Target, the bacterial small ribosomal subunit protein uS15: MKYSKETSKIIQDAGIDANNVGSSEAQIALLTDRIRSLTEHVKLHKKDVHSRHGLVKLVSERRKQLKYLRKTKLDSYDTLITKLSIRGL

Starting design, a 91-residue minibinder: DENIKLDLNDPKEVEKFLKIVEKKYEKSKEKVEKLIEEAKKKGAKELSAVLDEDYIYFLYTVKDDKGEPVSGVDVLRGDKLISLEEYLENQ

In silico complex, binder last:
Amino acid sequence: MKYSKETSKIIQDAGIDANNVGSSEAQIALLTDRIRSLTEHVKLHKKDVHSRHGLVKLVSERRKQLKYLRKTKLDSYDTLITKLSIRGL
Amino acid sequence: DENIKLDLNDPKEVEKFLKIVEKKYEKSKEKVEKLIEEAKKKGAKELSAVLDEDYIYFLYTVKDDKGEPVSGVDVLRGDKLISLEEYLENQ
Repeated sequence: MKYSKETSKIIQDAGIDANNVGSSEAQIALLTDRIRSLTEHVKLHKKDVHSRHGLVKLVSERRKQLKYLRKTKLDSYDTLITKLSIRGL
Repeated sequence: DENIKLDLNDPKEVEKFLKIVEKKYEKSKEKVEKLIEEAKKKGAKELSAVLDEDYIYFLYTVKDDKGEPVSGVDVLRGDKLISLEEYLENQ
């Protein structure tokens, strides 16, 4: 994945070290931003089946990363879901 | 992550899928049956299901009150079936 200034800002706004882009925390933050953007898109484009399938894939991927984070770093998991305002597992 | 595509006009495919739901999601079979029946009544020809452990995502296209196609995503978690948008807004 190529990293942009936008990517770094999303990670920093989540309270994650911008140098730690490969972490589960960073991936969850990036997925959350993409999920929120795509959710707004599908609200406006109700006939866009391809985007809805993409949204399901992103949500499922974030669930997998959240499961891994909770199993390996429970305190980080609790902090991150509060910071990102997402429901836990 | 299992992807299942159902022809809603083929009772054998629907019955086979409902057996999967019954085996894994016991109490939610009736809700899935109702979702399928309501989707069929609204013009849906097929339904896609993505199975993700304790979650099932249902993707379908129905017609609104004006006859226009509208696509939706519903999420089954345990015995609760809600739209994906509602699920994401309650996060």

The site was mostly helical, with a hydrophobic patch (target Ile35, Leu55, Val56 and Val59) bordered by lysines and arginines. The binder met it with strands, loops and its third helix. Every structure and binding verdict here came from computation, not experiment. Each step mutated the best design so far, called the reference, and only mutations that improved on it were carried forward.

## Step 1: p.Gly72Arg

Against the target, p.Gly72Arg made for a far better predicted binder and was kept. In binder strand 4, glycine had made no steady target contact, and arginine only grazed target Arg52. Binder Ser71 now hydrogen-bonded to Arg52 through its backbone, so replacing a flexible glycine may have steadied the strand.

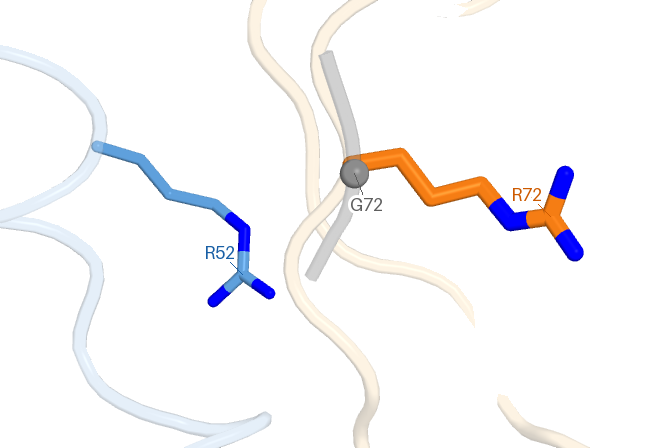
Close-up of p.Gly72Arg, with the old residue gray, the new side chain orange and target Arg52 blue. Throughout, dashed lines are the polar contacts of just the one model drawn; some don't hold up in repeat predictions, and the text doesn't count them.

## Step 2: p.Thr61Glu/p.Leu84Pro

The p.Thr61Glu/p.Leu84Pro variant's predicted binding was judged far worse than the reference's. Binder Thr61 had brushed target Val49, and binder Leu84 had rested on target Leu55; the variant could not be placed reliably. Proline probably disrupted helix 3, though neither mutation was tested alone.

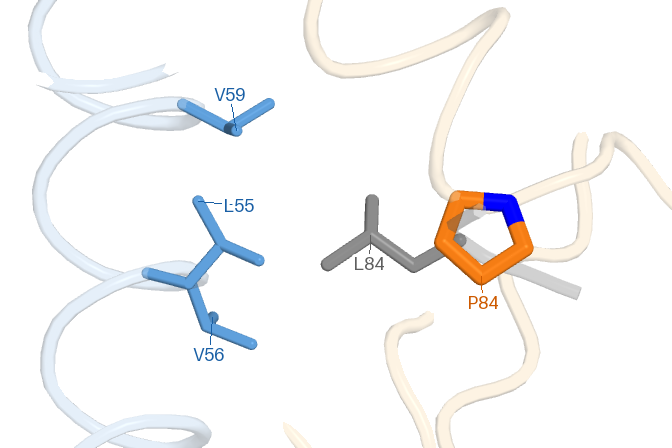
The p.Leu84Pro mutation, overlaid on the earlier pose, with target Leu55, Val56 and Val59.

## Step 3: p.Asn3Asp

For p.Asn3Asp, binding was expected to hold. This previously unengaged strand 1 position gained a salt bridge to target Lys57. Losses may have offset it: binder Ser71 left target Val49, and binder Arg77 lost its hydrogen bond to the target's Leu89 backbone.

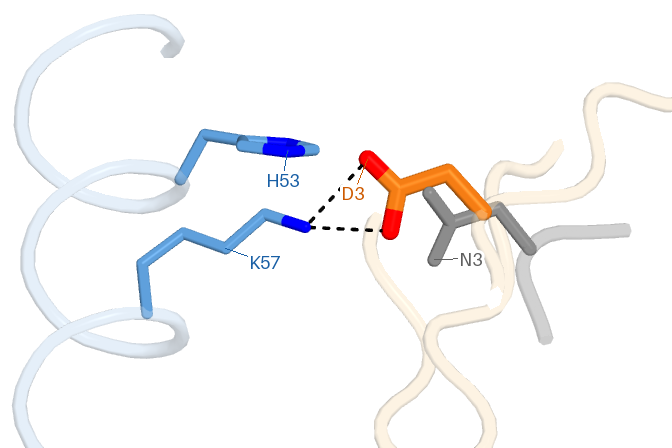
Close-up of p.Asn3Asp with target His53 and Lys57.

## Step 4: p.Leu88Phe

After p.Leu88Phe, modelled binding deteriorated sharply versus the reference. From helix 3, leucine had nestled against target Ile35, Leu55 and Val59, whereas phenylalanine left the binder's placement uncertain. The ring was presumably too bulky for that space.

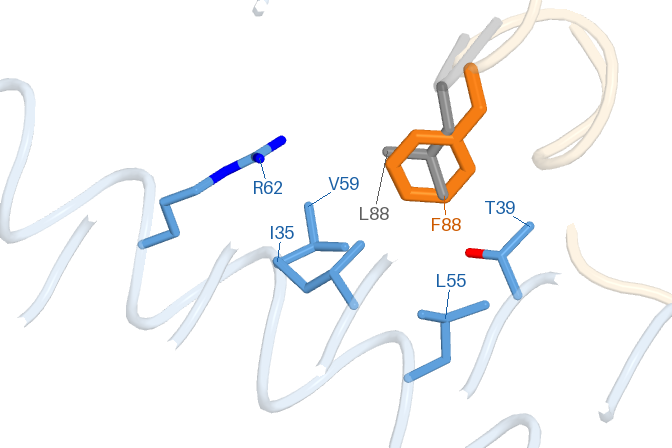
The p.Leu88Phe mutation beside target Ile35, Leu55 and Val59.

## Step 5: p.Leu84Tyr

With p.Leu84Tyr in place, predicted binding was far weaker than for the reference. Leucine had sat against target Leu55, but no dependable complex emerged with tyrosine. A large ring with a polar tip may fit this hydrophobic surface poorly.

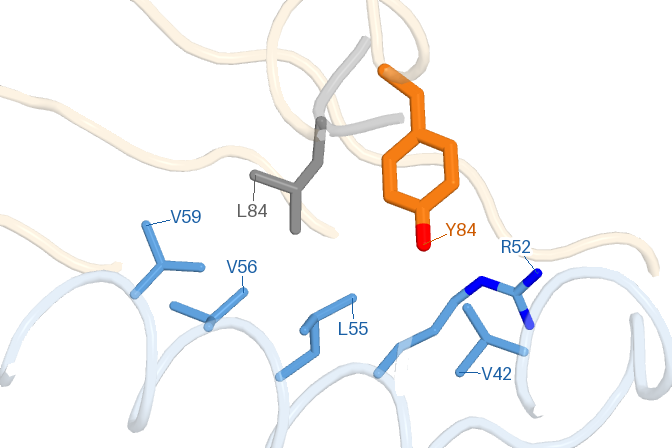
The p.Leu84Tyr variant, overlaid on the earlier pose, with target Arg52, Leu55 and Val56.

## Step 6: p.Tyr57Leu

The p.Tyr57Leu mutation made for a far worse predicted binder. In strand 3, tyrosine had covered target Val56 and Val59; with leucine, the binding mode was unresolved. Hydrophobicity alone apparently could not replace the ring's broad face and reach.

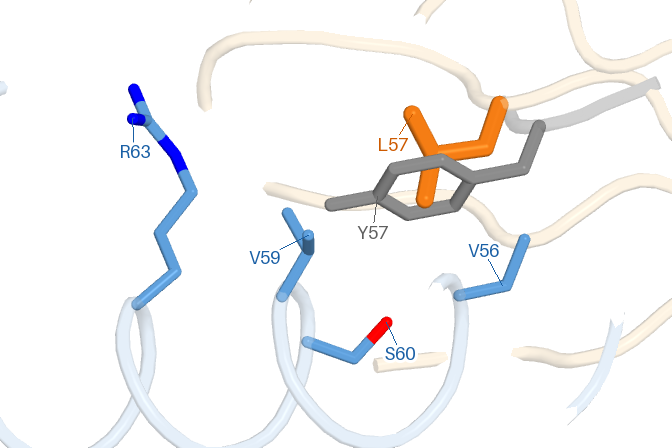
Close-up of p.Tyr57Leu with target Val56, Val59, Ser60 and Arg63.

## Step 7: p.Arg77His/p.Gln91Ile

The p.Arg77His/p.Gln91Ile variant was judged about equivalent to the reference in computed binding. Binder position 77 lost its hydrogen bond to the target's Leu89 backbone, while binder position 91 moved from target Arg87 to Ser85 and Ile86. That new packing may have balanced the losses, which included binder Asp54's salt bridge to target Arg63.

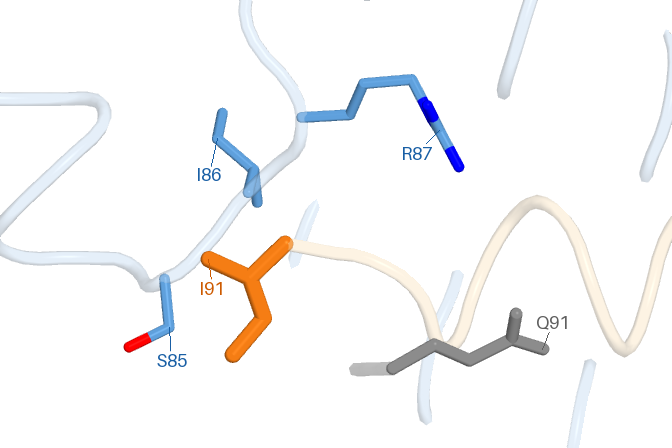
The p.Gln91Ile mutation with target Ser85, Ile86 and Arg87, the old binder overlaid on the new pose.

## Step 8: p.Pro69Ala

For p.Pro69Ala, the model expected little change in binding. The strand 4 proline had leaned on target Lys47, which alanine scarcely reached, suggesting that this packing contributed little.

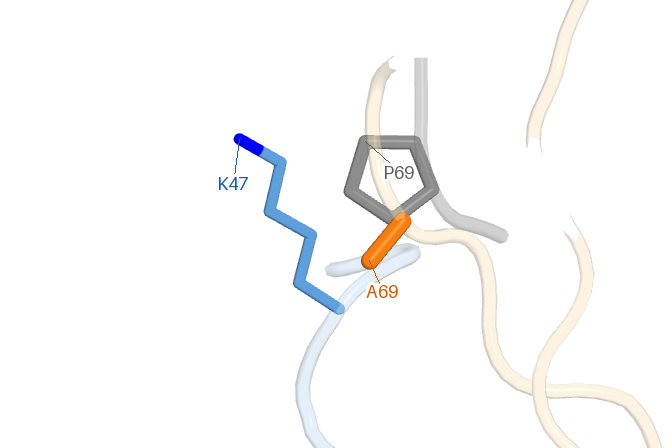
Close-up of p.Pro69Ala with target Lys47.

## Step 9: p.Glu89Lys

With p.Glu89Lys, predicted binding improved, giving a new reference. The loop glutamate had lacked a steady target partner, and lysine only skimmed target Arg87. The benefit may have been indirect: binder Asp54 gained a salt bridge to target Lys67, and binder Gln91 a hydrogen bond to the target's Arg87 backbone.

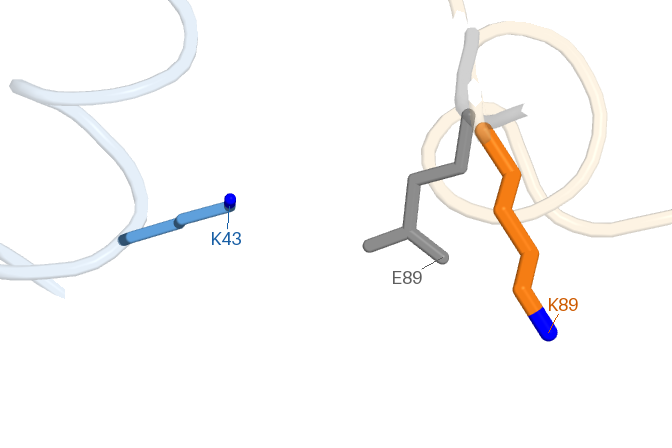
Close-up of p.Glu89Lys with target Lys43.

## Step 10: p.Leu59Ile/p.Pro69Glu

With p.Leu59Ile/p.Pro69Glu in place, modelled binding was stronger, and both mutations were kept. In strand 3, isoleucine met target His53 and Val56 as leucine had. Glutamate traded proline's packing on target Lys47 for glancing contact with Lys46 and Lys47. Isoleucine favors strands and an acid suits nearby lysines, but neither mutation could be credited alone.

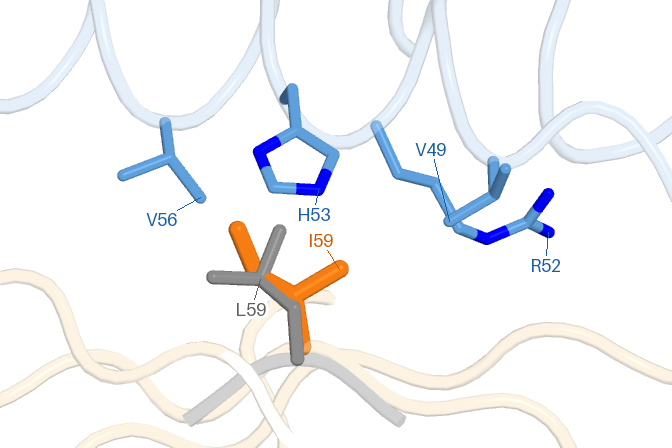
The p.Leu59Ile mutation beside target Val49, Arg52, His53 and Val56.

## Step 11: p.Ser71Pro

Against the target, p.Ser71Pro made for a worse predicted binder. Serine had hydrogen-bonded to target Arg52 and the backbones of Lys46 and Lys47; proline merely rested against Lys46 and Arg52. Its lack of both a backbone NH and a hydroxyl likely explains the loss.

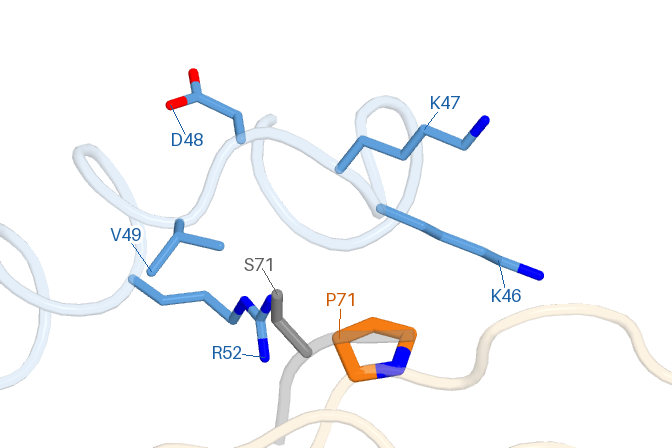
Close-up of p.Ser71Pro with target Lys46, Lys47, Val49 and Arg52.

## Step 12: p.Leu84Phe

Compared with the reference, p.Leu84Phe was judged worse in computed binding. The ring extended leucine's contact with target Leu55 to Val56 and Val59, but binder Leu88 came away from target Ile35 and Val59. The extra bulk seemed to displace a well-seated neighbor.

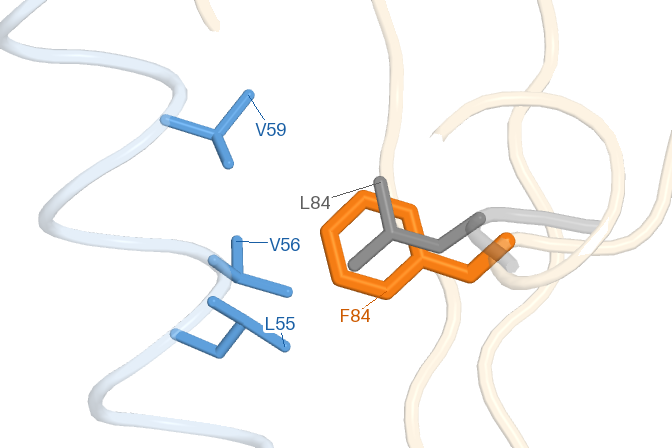
The p.Leu84Phe mutation beside target Leu55, Val56 and Val59.

## Step 13: p.Val70Phe/p.Val73Phe

For p.Val70Phe/p.Val73Phe, binding was expected to fall steeply. Binder position 70 still only grazed target Lys46, while position 73 kept target Arg52 and Val56 and added Leu55. Binder Gln91 lost its hydrogen bond to the target's Arg87 backbone. Strand 4 may have become crowded, but the contacts did not explain so large a drop.

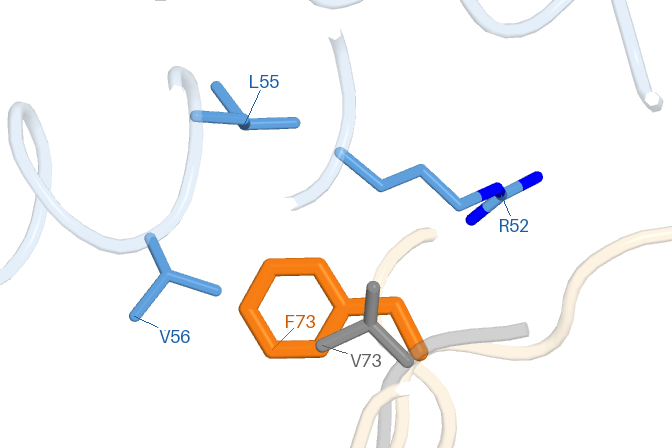
Close-up of p.Val73Phe with target Arg52, Leu55 and Val56.

## Step 14: p.Asp1Glu

After p.Asp1Glu, predicted binding held steady. Aspartate had formed a hydrogen bond with target Ser60 and a salt bridge with Lys64, whereas glutamate just brushed Ser60. These bonds from a probably mobile terminus appeared dispensable.

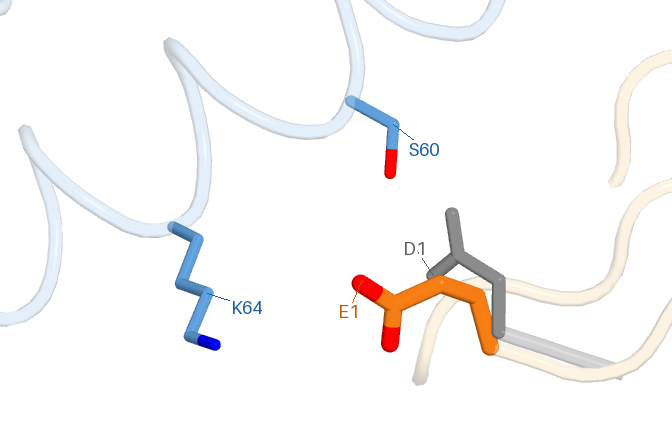
Close-up of p.Asp1Glu with target Ser60 and Lys64.

## Step 15: p.Asn3Asp

With p.Asn3Asp placed in the newer reference, modelled binding was about the same. Unlike asparagine, aspartate again paired with target Lys57, and binder Asp1 now did too. Exposed salt bridges may barely repay the cost of shedding water.

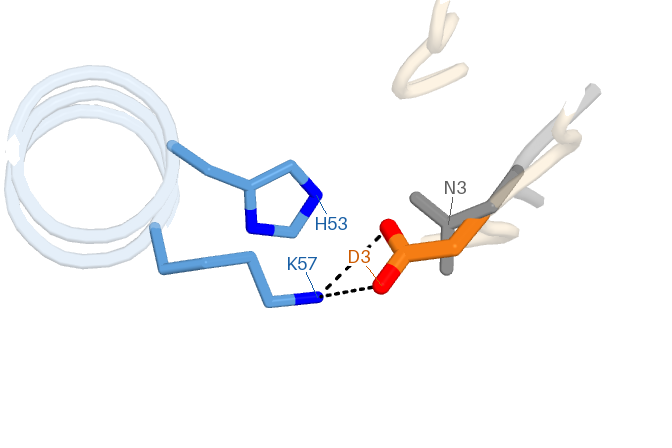
The p.Asn3Asp mutation beside target His53 and Lys57.

## Step 16: p.Tyr55Asp/p.Glu68Trp

Together, p.Tyr55Asp/p.Glu68Trp made for a far worse predicted binder. Aspartate replaced tyrosine's packing against target Arg63 with a salt bridge, while binder Asp52 lost its own bridge there. Tryptophan gave up glutamate's faint contact with target Lys47, and binder Leu88 left target Ile35 and Leu55. Target Arg63 may prefer a ring alongside it, though the mutations were not separated.

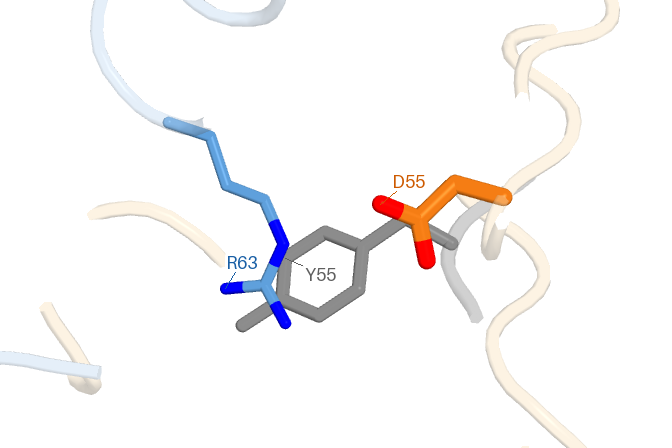
Close-up of p.Tyr55Asp with target Arg63.

## Step 17: p.Leu88Lys

The p.Leu88Lys variant's predicted binding was judged far worse. Lysine kept none of leucine's packing with target Ile35, Leu55 and Val59. The binder shifted, and its Gln91 lost hold of target Arg62 and Ile86. The hydrophobic patch probably could not accommodate a charge.

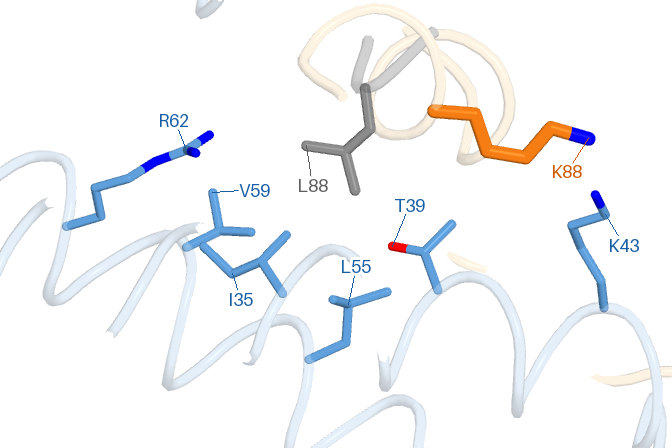
The p.Leu88Lys mutation with target Ile35, Leu55, Val59 and Arg62.

## Step 18: p.Glu68His

For p.Glu68His, the model expected binding to hold. Glutamate had hardly reached target Lys47, and histidine found no lasting partner, while binder Glu69 settled against that lysine. This tolerance hints that losing binder Tyr55 drove the result in step 16, although tryptophan is bulkier than histidine.

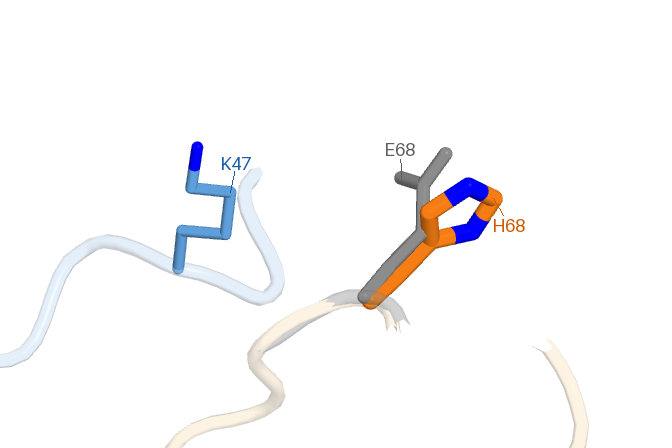
Close-up of p.Glu68His with target Lys47.

## Step 19: p.Ile59Glu

With p.Ile59Glu, computed binding deteriorated greatly versus the reference. Isoleucine had lain against target His53 and Val56; glutamate instead met target Val49 and formed a salt bridge with Arg52. The binder shifted, losing contacts with target Val56, Ser60 and Lys64. The new charge pair apparently could not replace hydrophobic packing.

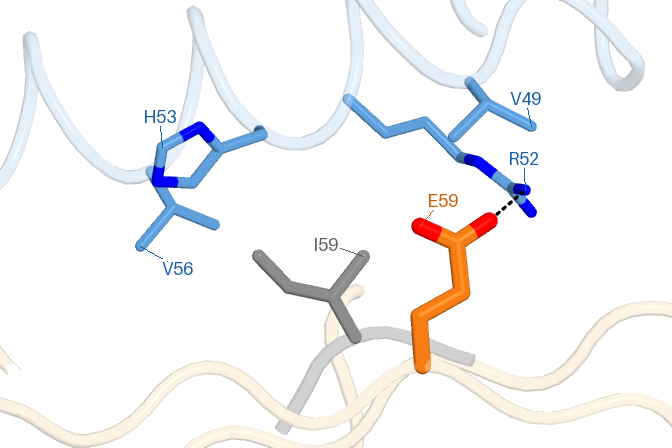
The p.Ile59Glu mutation beside target Val49, Arg52, His53 and Val56.

## The final design and what uS15 wants

The best design carried p.Leu59Ile/p.Pro69Glu/p.Gly72Arg/p.Glu89Lys and was predicted to bind far better than the start.

Final sequence: DENIKLDLNDPKEVEKFLKIVEKKYEKSKEKVEKLIEEAKKKGAKELSAVLDEDYIYFIYTVKDDKGEEVSRVDVLRGDKLISLEEYLKNQ

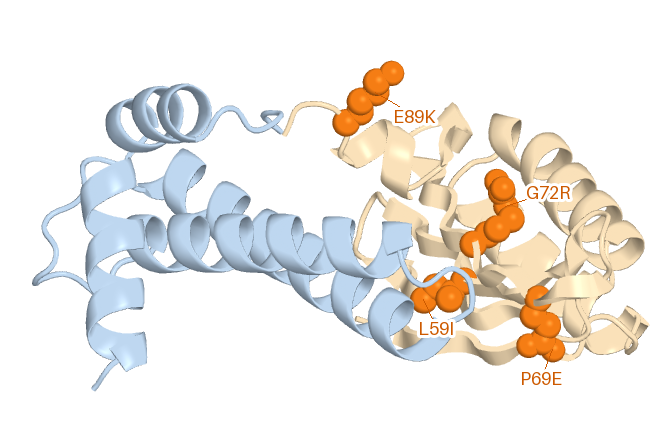
The final complex, with the target pale blue, the binder pale orange and the mutated side chains as orange spheres.

The predictions favored closely fitted nonpolar side chains over the target's hydrophobic patch: leucines at binder positions 84 and 88, the tyrosine ring at 57, an aliphatic residue at 59 and probably valine at 73. Rings at 84 or 88, charges at 59 or 88, and leucine at 57 were all disfavored.

Around that patch, they favored binder Ser71 for hydrogen bonding to the target's Lys46 loop, with proline to be avoided there, and arginine over glycine at binder position 72. In the preferred design, binder Asp52, Glu53 and Asp54 faced target Arg63 and Lys67, binder Tyr55 lay against target Arg63, and binder Gln91 reached the target's C-terminal loop, perhaps helped by binder Lys89.

Binder positions 1, 3, 68 and 69 tolerated change. Added salt bridges or bulk did not reliably raise predicted binding, and the gains came with mutations that left the hydrophobic contacts intact.